A loop proline, set between a glycine-containing stretch of backbone and an aspartate, was the most distinctive residue of the binding site on the target, an N-acetyltransferase domain-containing protein from an unclassified Rhizobacter.

The target sequence was: MLNRASIRPLHLAEIDDIASLAKSIWREHHTKFITDAQIEYMLSGKYTLEDLQPFIGAPDRWFDVLRVDNAICGFLRCIQTSSHQLKLSEVYVSRAQRGRGLGGLLLARAESLAKDIGCKSIFLYVNRRNDVPIATYERAGFASKGEQVFDIGGGFVMEDLLMEKLLHEA

The starting design, a 70-residue minibinder, was: SNEELEEELEEVNRQLREIFDKKIEYADQKEENDDDDDDEYEEMMEEYQKQMEELREKKKEIFEKLLKNQ

Modelled complex:
């Protein structure tokens, strides 16, 4: 049921609410494949004014907030990395709202943004053990392009799958 | 005033768009022409990044003032 769902750019006044939601989502979503210590390391410095303000009103990056019945329940983060590609860095929906097609709305929003600025593809990295999001991306038209290992500091690495969706003119 | 800060923010974002568009255009032109001095390319890309980072720092300062005025 998608009554009153909306996706709009982040507003300065929403940063604290976003930070609270995002940290809750991270602690729920990632415990199956990374440790609590790694989660807290990766959250250090995320969803602060310093982290989010570059996205507000920016020409090349987006942080858009999903609301259902006027409650914040998800978000996306995108960065244009070249004239041809948009990186989809984050897509999250709160646990209470999953299974309602809302992730698909966020993916459609990212696709719309990419097309509006003339990009030819969207790409993302997803933990290779995170099966449910991978299946969701595949259904949305993303294809695997290979595995990547990132050293993220603090003695931690991310083992990710690179996925890409080629965009077609509407 | 908050109105003045918001106007300043709009100007900063306009300048960011202008620099970003120039950076992308420069990168596309260098790829098409195969006319590569790698050092020159790197210097120009670093200069664009530096200009954008300076504007993002000013943007952060504006947001800090807006939050303080809340």
């Amino acid at each position: 049921m998608l009554n009153r769902a909306s996706i709009r750019p982040l507003h300065l006044a929403e940063i604290d609410d976003i930070a609270s939601l995002a940290k809750s989502i991270w602690r729920e979503h990632h415990t199956k494949f990374i440790t609590d210590a790694q989660i807290e390391y990766m959250l250090s410095g995320k969803y602060t004014l310093e982290d989010l303000q570059p996205f507000i009103g920016a020409p090349d990056r987006w942080f858009d907030v999903l609301r259902v019945d006027n409650a914040i329940c998800g978000f996306l983060r995108c960065i244009q990395t070249s004239s041809h590609q948009l990186k989809l860095s984050e897509v999250y929906v709160s646990r209470a709202q999953r299974g309602r097609g809302l992730g698909g709305l966020l993916l459609a929003r990212a696709e719309s943004l990419a097309k509006d600025i003339g990009c030819k593809s969207i790409f993302l990295y997803v933990n290779r053990r995170n099966d449910v999001p991978i299946a969701t991306y595949e259904r949305a038209g993303f294809a695997s392009k290979g595995e990547q290992v990132f050293d993220i500091g603090g003695g931690f690495v991310m083992e990710d799958l690179l996925m890409e969706k080629l965009l077609h003119e509407a | 005033s908050n109105e003045e800060l918001e106007e300043e923010l709009e100007e900063v974002n306009r300048q960011l768009r202008e620099i970003f568009d120039k950076k992308i255009e420069y990168a596309d032109q260098k790829e098409e022409n195969d006319d590569d001095d790698d050092d020159e390319y790197e210097e120009m890309m670093e200069e664009y990044q530096k200009q954008m980072e300076e504007l993002r720092e000013k943007k952060k300062e504006i947001f800090e003032k807006l939050l303080k005025n809340q």

No binding measurements entered this work; every structure and every effect was predicted. The binder's first helix rested L16 and R17 on that proline, target P59, and ran on toward target S83. Its second helix brought R56 and K59 to the target stretch from Q53 to D60, and gathered F63, L66 and L67 around target L12. Each mutant was made from the best binder so far, termed the working design, and compared with it.

The prediction for R17M/L67W amounted to a setback. Binder R17 had lain against target P59, and binder L67 against target L12 and L49, but the mutant could not be placed reliably on the target. Tryptophan may have been too bulky, although the methionine could equally have been responsible.

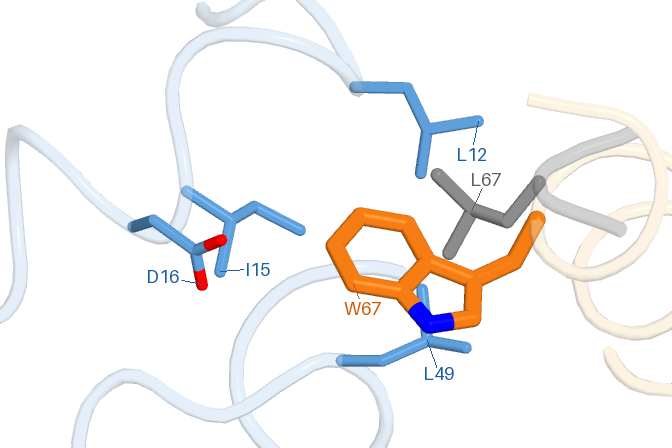
Binder mutation L67W near target L12, D16 and L49, with the old side chain in gray, the new one in orange and target residues in blue. The close-ups each come from a single predicted structure, whose polar contacts are dashed; the text counts only contacts that most of the models share.

The K59R substitution reduced predicted affinity for the target. The lysine had donated a hydrogen bond to the backbone of target I56, and no dependable binding geometry emerged with arginine. Since both are cations, the shape of the side chain probably mattered beyond its charge.

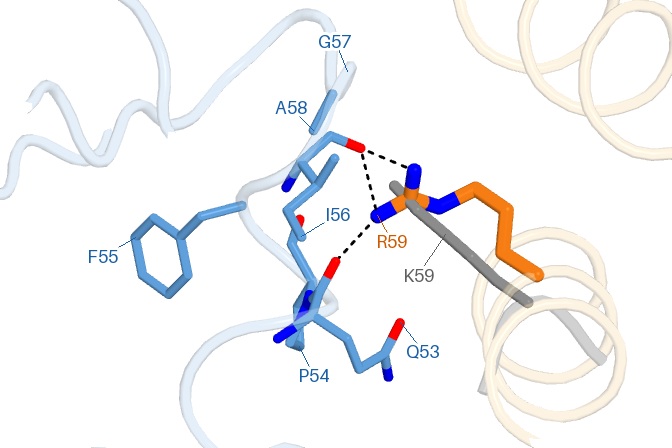
Binder mutation K59R beside target P54, I56 and G57.

With R56K/L67I, the modelled affinity of the binder fell sharply. Binder R56 had formed a salt bridge with target D60 and a backbone hydrogen bond with target Q53, while binder L67 had touched target L12 and L49. Although both exchanges were conservative, the mutant's position was uncertain, and the loss could not be assigned to either.

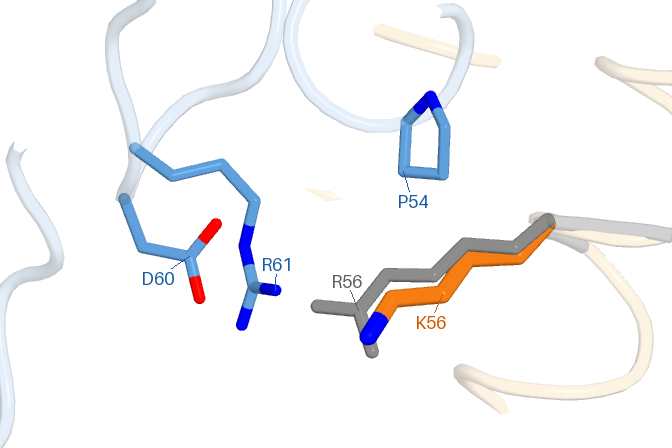
Binder mutation R56K near target D60 and R61.

The computed affinity conferred by F63I exceeded that of the working design. Isoleucine kept the phenylalanine's contacts with target L12, Q53 and I56. Elsewhere, binder N13 gained a hydrogen bond to the backbone of target I56 and binder K59 met target P54, while binder R56 lost its bond with target Q53. The smaller hydrophobic side chain may have let the helices settle more favorably, and F63I was carried forward.

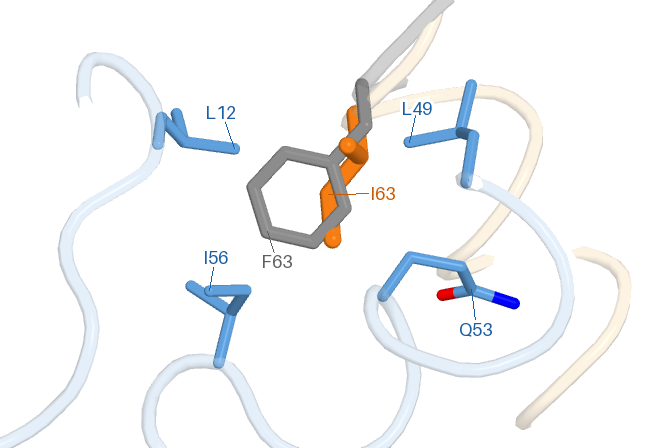
Binder mutation F63I among target L12, Q53 and I56.

When K59Y was introduced, much looser binding was predicted. The lysine had rested on target P54 and I56 and hydrogen-bonded to their backbones; with tyrosine, no convincing complex was obtained. A rigid ring presumably could not stand in for a flexible chain presenting an ammonium group to carbonyl oxygens.

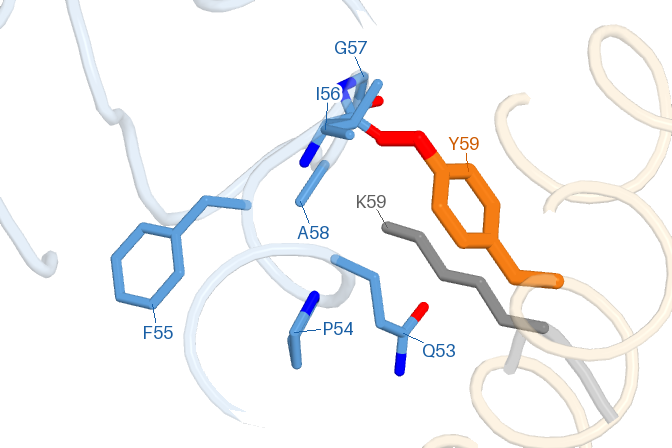
Binder mutation K59Y beside target P54, I56 and G57.

In the model, R17K/D28R was an improvement. Binder K17 lay on target P59 as the arginine had, whereas binder R28 gave up the aspartate's hydrogen bond to target S83 and found no lasting partner. The contacts did not explain the gain, and neither mutation could be credited alone. Both entered the working design.

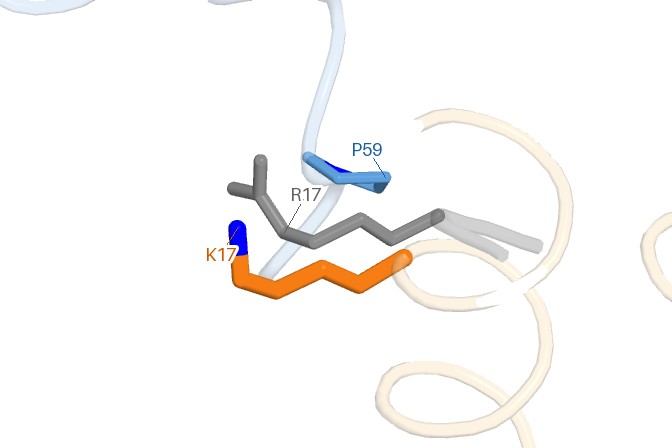
Binder mutation R17K next to target P59.

The double substitution F20M/K59L greatly reduced expected affinity. Binder F20 had contacted target D60 and Q80, and binder K59 had bonded to the backbone of target P54 and I56. The mutant had no trustworthy placement. Leucine's inability to form side-chain hydrogen bonds offered an explanation consistent with the other replacements of K59, though F20M may have contributed.

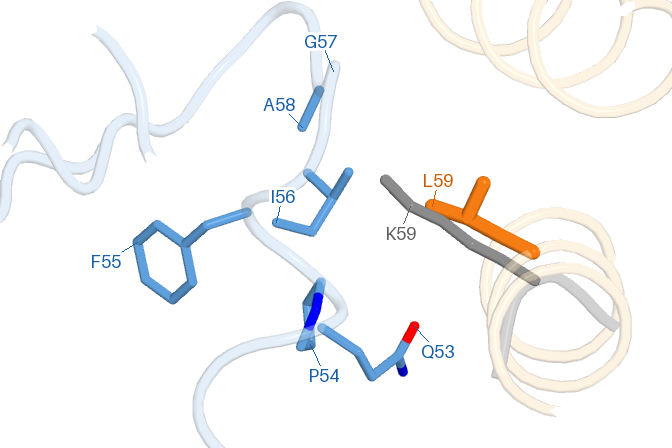
Binder mutation K59L beside target P54, I56 and G57.

With F20N, predicted affinity rose. Asparagine left target D60 and Q80 and sat against target P59. Binder I24 moved from target S83 to Q80, and binder R28 now hydrogen-bonded to the backbone of target S83 and I117. Removing the large ring apparently allowed the first helix to reseat, and F20N was retained.

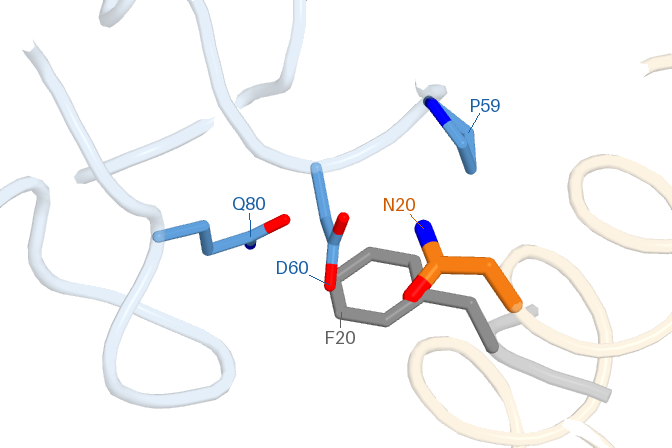
Binder mutation F20N with target P59, D60 and Q80.

The modelled affinity conferred by L16I/N20S trailed far behind that of the working design. Both original residues had touched target P59, and the mutant could not be positioned with confidence. Altered branching at position 16, shortening at position 20, or both may have spoiled the fit around the proline.

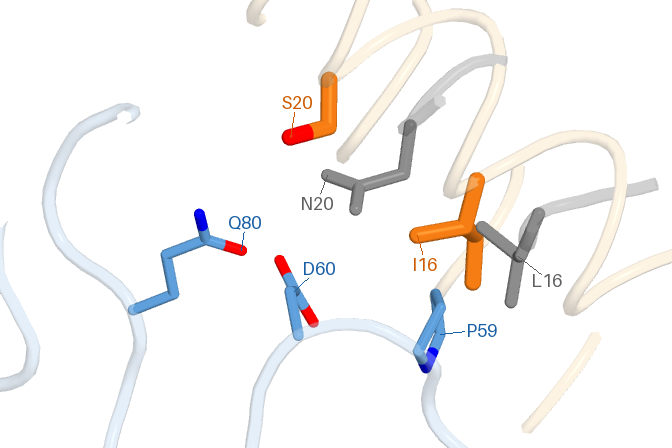
Binder mutations L16I/N20S with target P59, D60 and Q80.

Introducing L67Y gave tighter computed binding. Tyrosine preserved the contacts with target L12 and L49 and reached target D16, with which it formed a hydrogen bond; binder I24 also regained target S83. A ring tipped with a hydroxyl seemed well suited to a hydrophobic patch with an acidic edge. L67Y joined the working design.

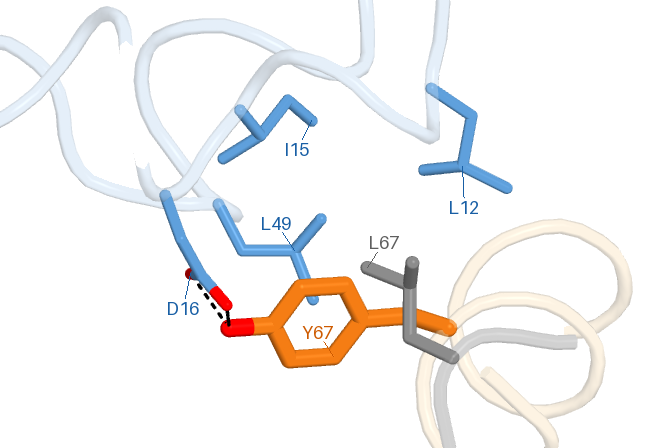
Binder mutation L67Y near target L12, D16 and L49.

The prediction for E18V/A27E was an essentially neutral change. Binder position 18 did not engage the target consistently with either residue. Binder A27 had only grazed target S83, whereas glutamate leaned on it and bonded to its backbone. The cost of desolvating glutamate may have offset that bond, and neither mutation was kept.

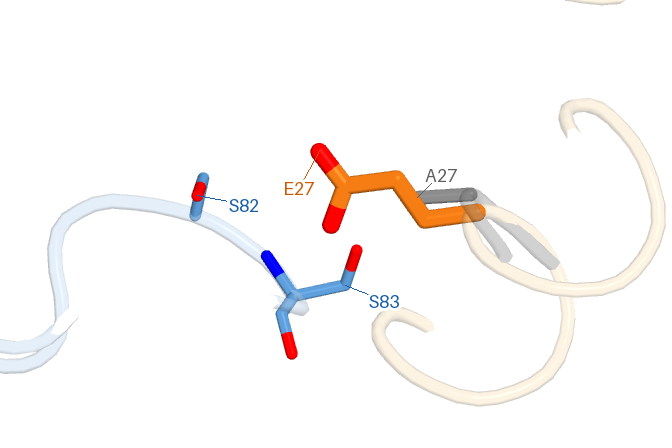
Binder mutation A27E beside target S82 and S83.

The Y67P substitution severely reduced predicted affinity. It removed the ring that had covered target L12 and L49 and the hydroxyl available to target D16, leaving no reliable model of the complex. Proline, which lacks a backbone amide hydrogen, may also have disrupted the end of the second helix.

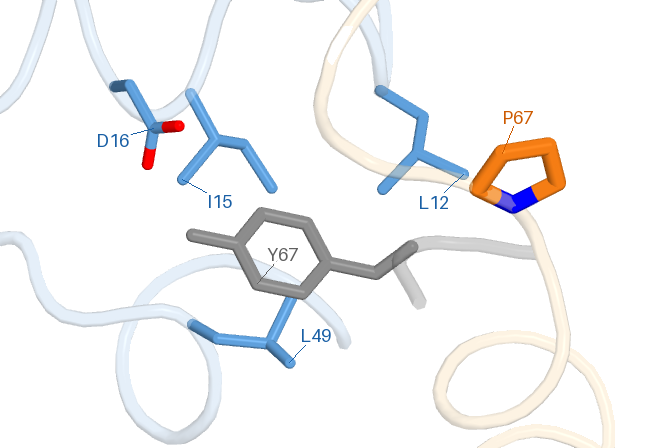
Binder mutation Y67P, laid onto the earlier design's pose, near target L12, D16 and L49.

With L66E, the expected affinity fell. Glutamate still touched target L12, as leucine had, so the difference probably lay in the nature of the contact: a carboxylate is a poor partner for a hydrocarbon side chain.

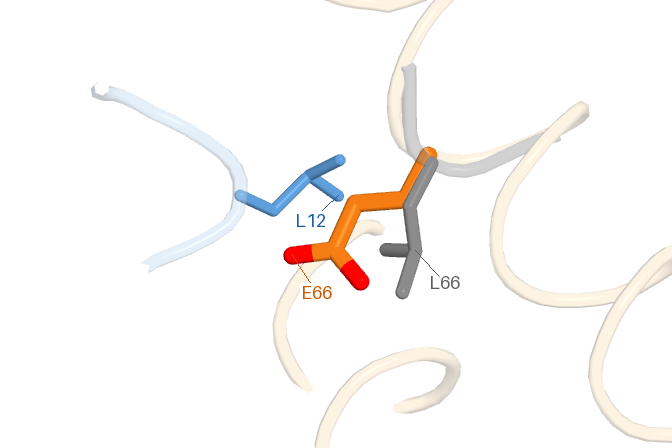
Binder mutation L66E next to target L12.

The computed affinity conferred by E57K roughly equalled that of the working design. Neither side chain made persistent contact with the target, which probably explained why even a charge reversal was tolerated. The glutamate was left in place.

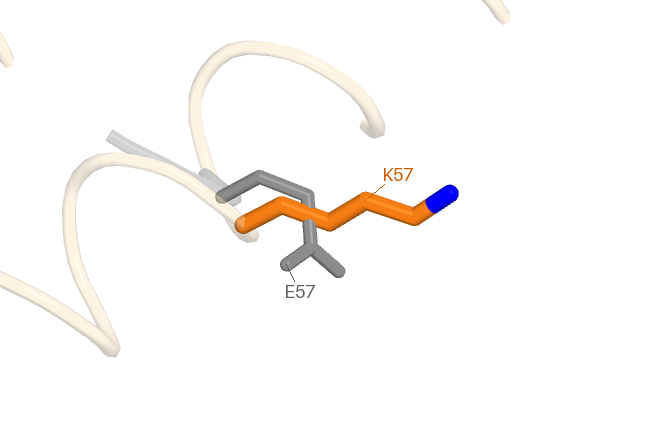
Binder mutation E57K, with no target residue near enough to be drawn.

When A27E/K50D was introduced, predicted binding held about steady. Binder E27 again bonded to the backbone of target S83, but binder E31 lost its hydrogen bond to that serine, and binder position 50 remained uninvolved. One polar contact seemed to have been traded for another, and the pair was not adopted.

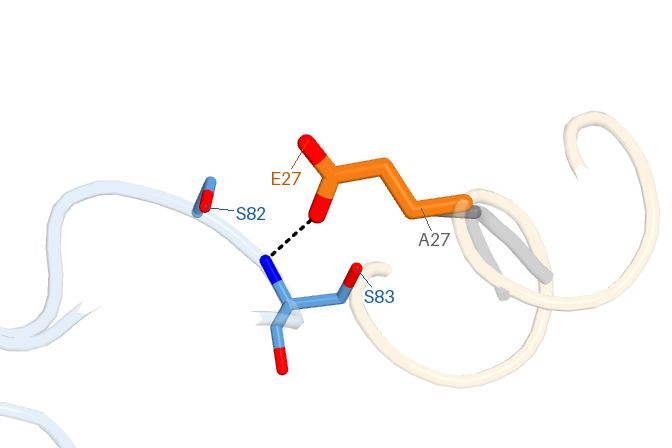
Binder mutation A27E near target S82 and S83.

In the model, R28I/E31R was a setback. Binder R28 had hydrogen-bonded to the backbone of target S83, I117 and G118, whereas isoleucine merely touched S83. Binder R31 exchanged the glutamate's bond to target S83 for a bond to target H84, and binder I24 lost target Q80. The missing backbone bonds were a plausible cause, but the mutations were not tested separately.

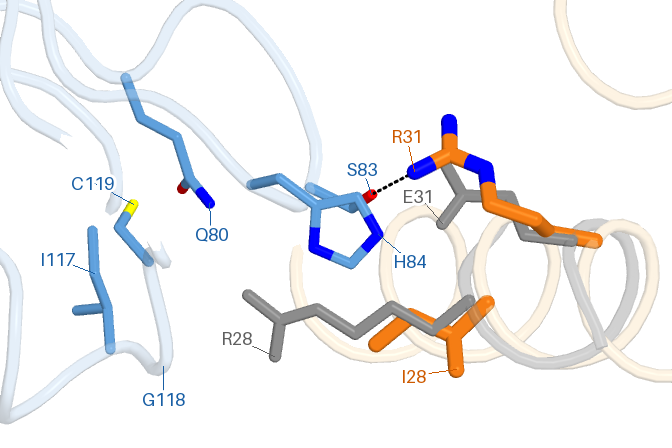
Binder mutations R28I/E31R among target S83, H84, I117 and G118.

The best design overall carried R17K/F20N/D28R/F63I/L67Y and was predicted to bind far better than the starting design.

Its sequence was: SNEELEEELEEVNRQLKEINDKKIEYARQKEENDDDDDDEYEEMMEEYQKQMEELREKKKEIIEKLYKNQ

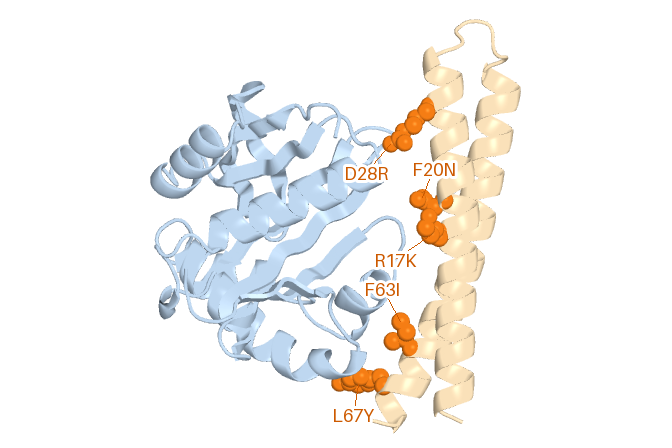
The final complex, with the target in pale blue, the binder in pale orange and side chains that differ from the start as orange spheres.

Taken together, the predictions favored a first helix that surrounded target P59 with binder L16, K17 and a compact N20, and that offered hydrogen-bond donors to the target backbone: binder N13 to target I56, and the long binder R28 to target S83, I117 and G118. Binder I24 and E31 added contacts around target S83. On the second helix, they favored lysine at position 59 for the backbone of target P54 and I56, with binder R56 retained opposite target D60. Around target L12, the preferred binder residues were isoleucine over phenylalanine at 63, a nonpolar leucine at 66, and a tyrosine at 67 able to reach target D16.

The predictions disfavored every tested replacement of binder K59, an acid at 66 and a proline at 67. Paired mutants also suggested caution in removing binder R28 and in making even conservative exchanges such as R56K/L67I or L16I/N20S. Changes at binder positions 18, 50 and 57, outside the interface, and an added hydrogen bond from position 27 brought no evident predicted benefit.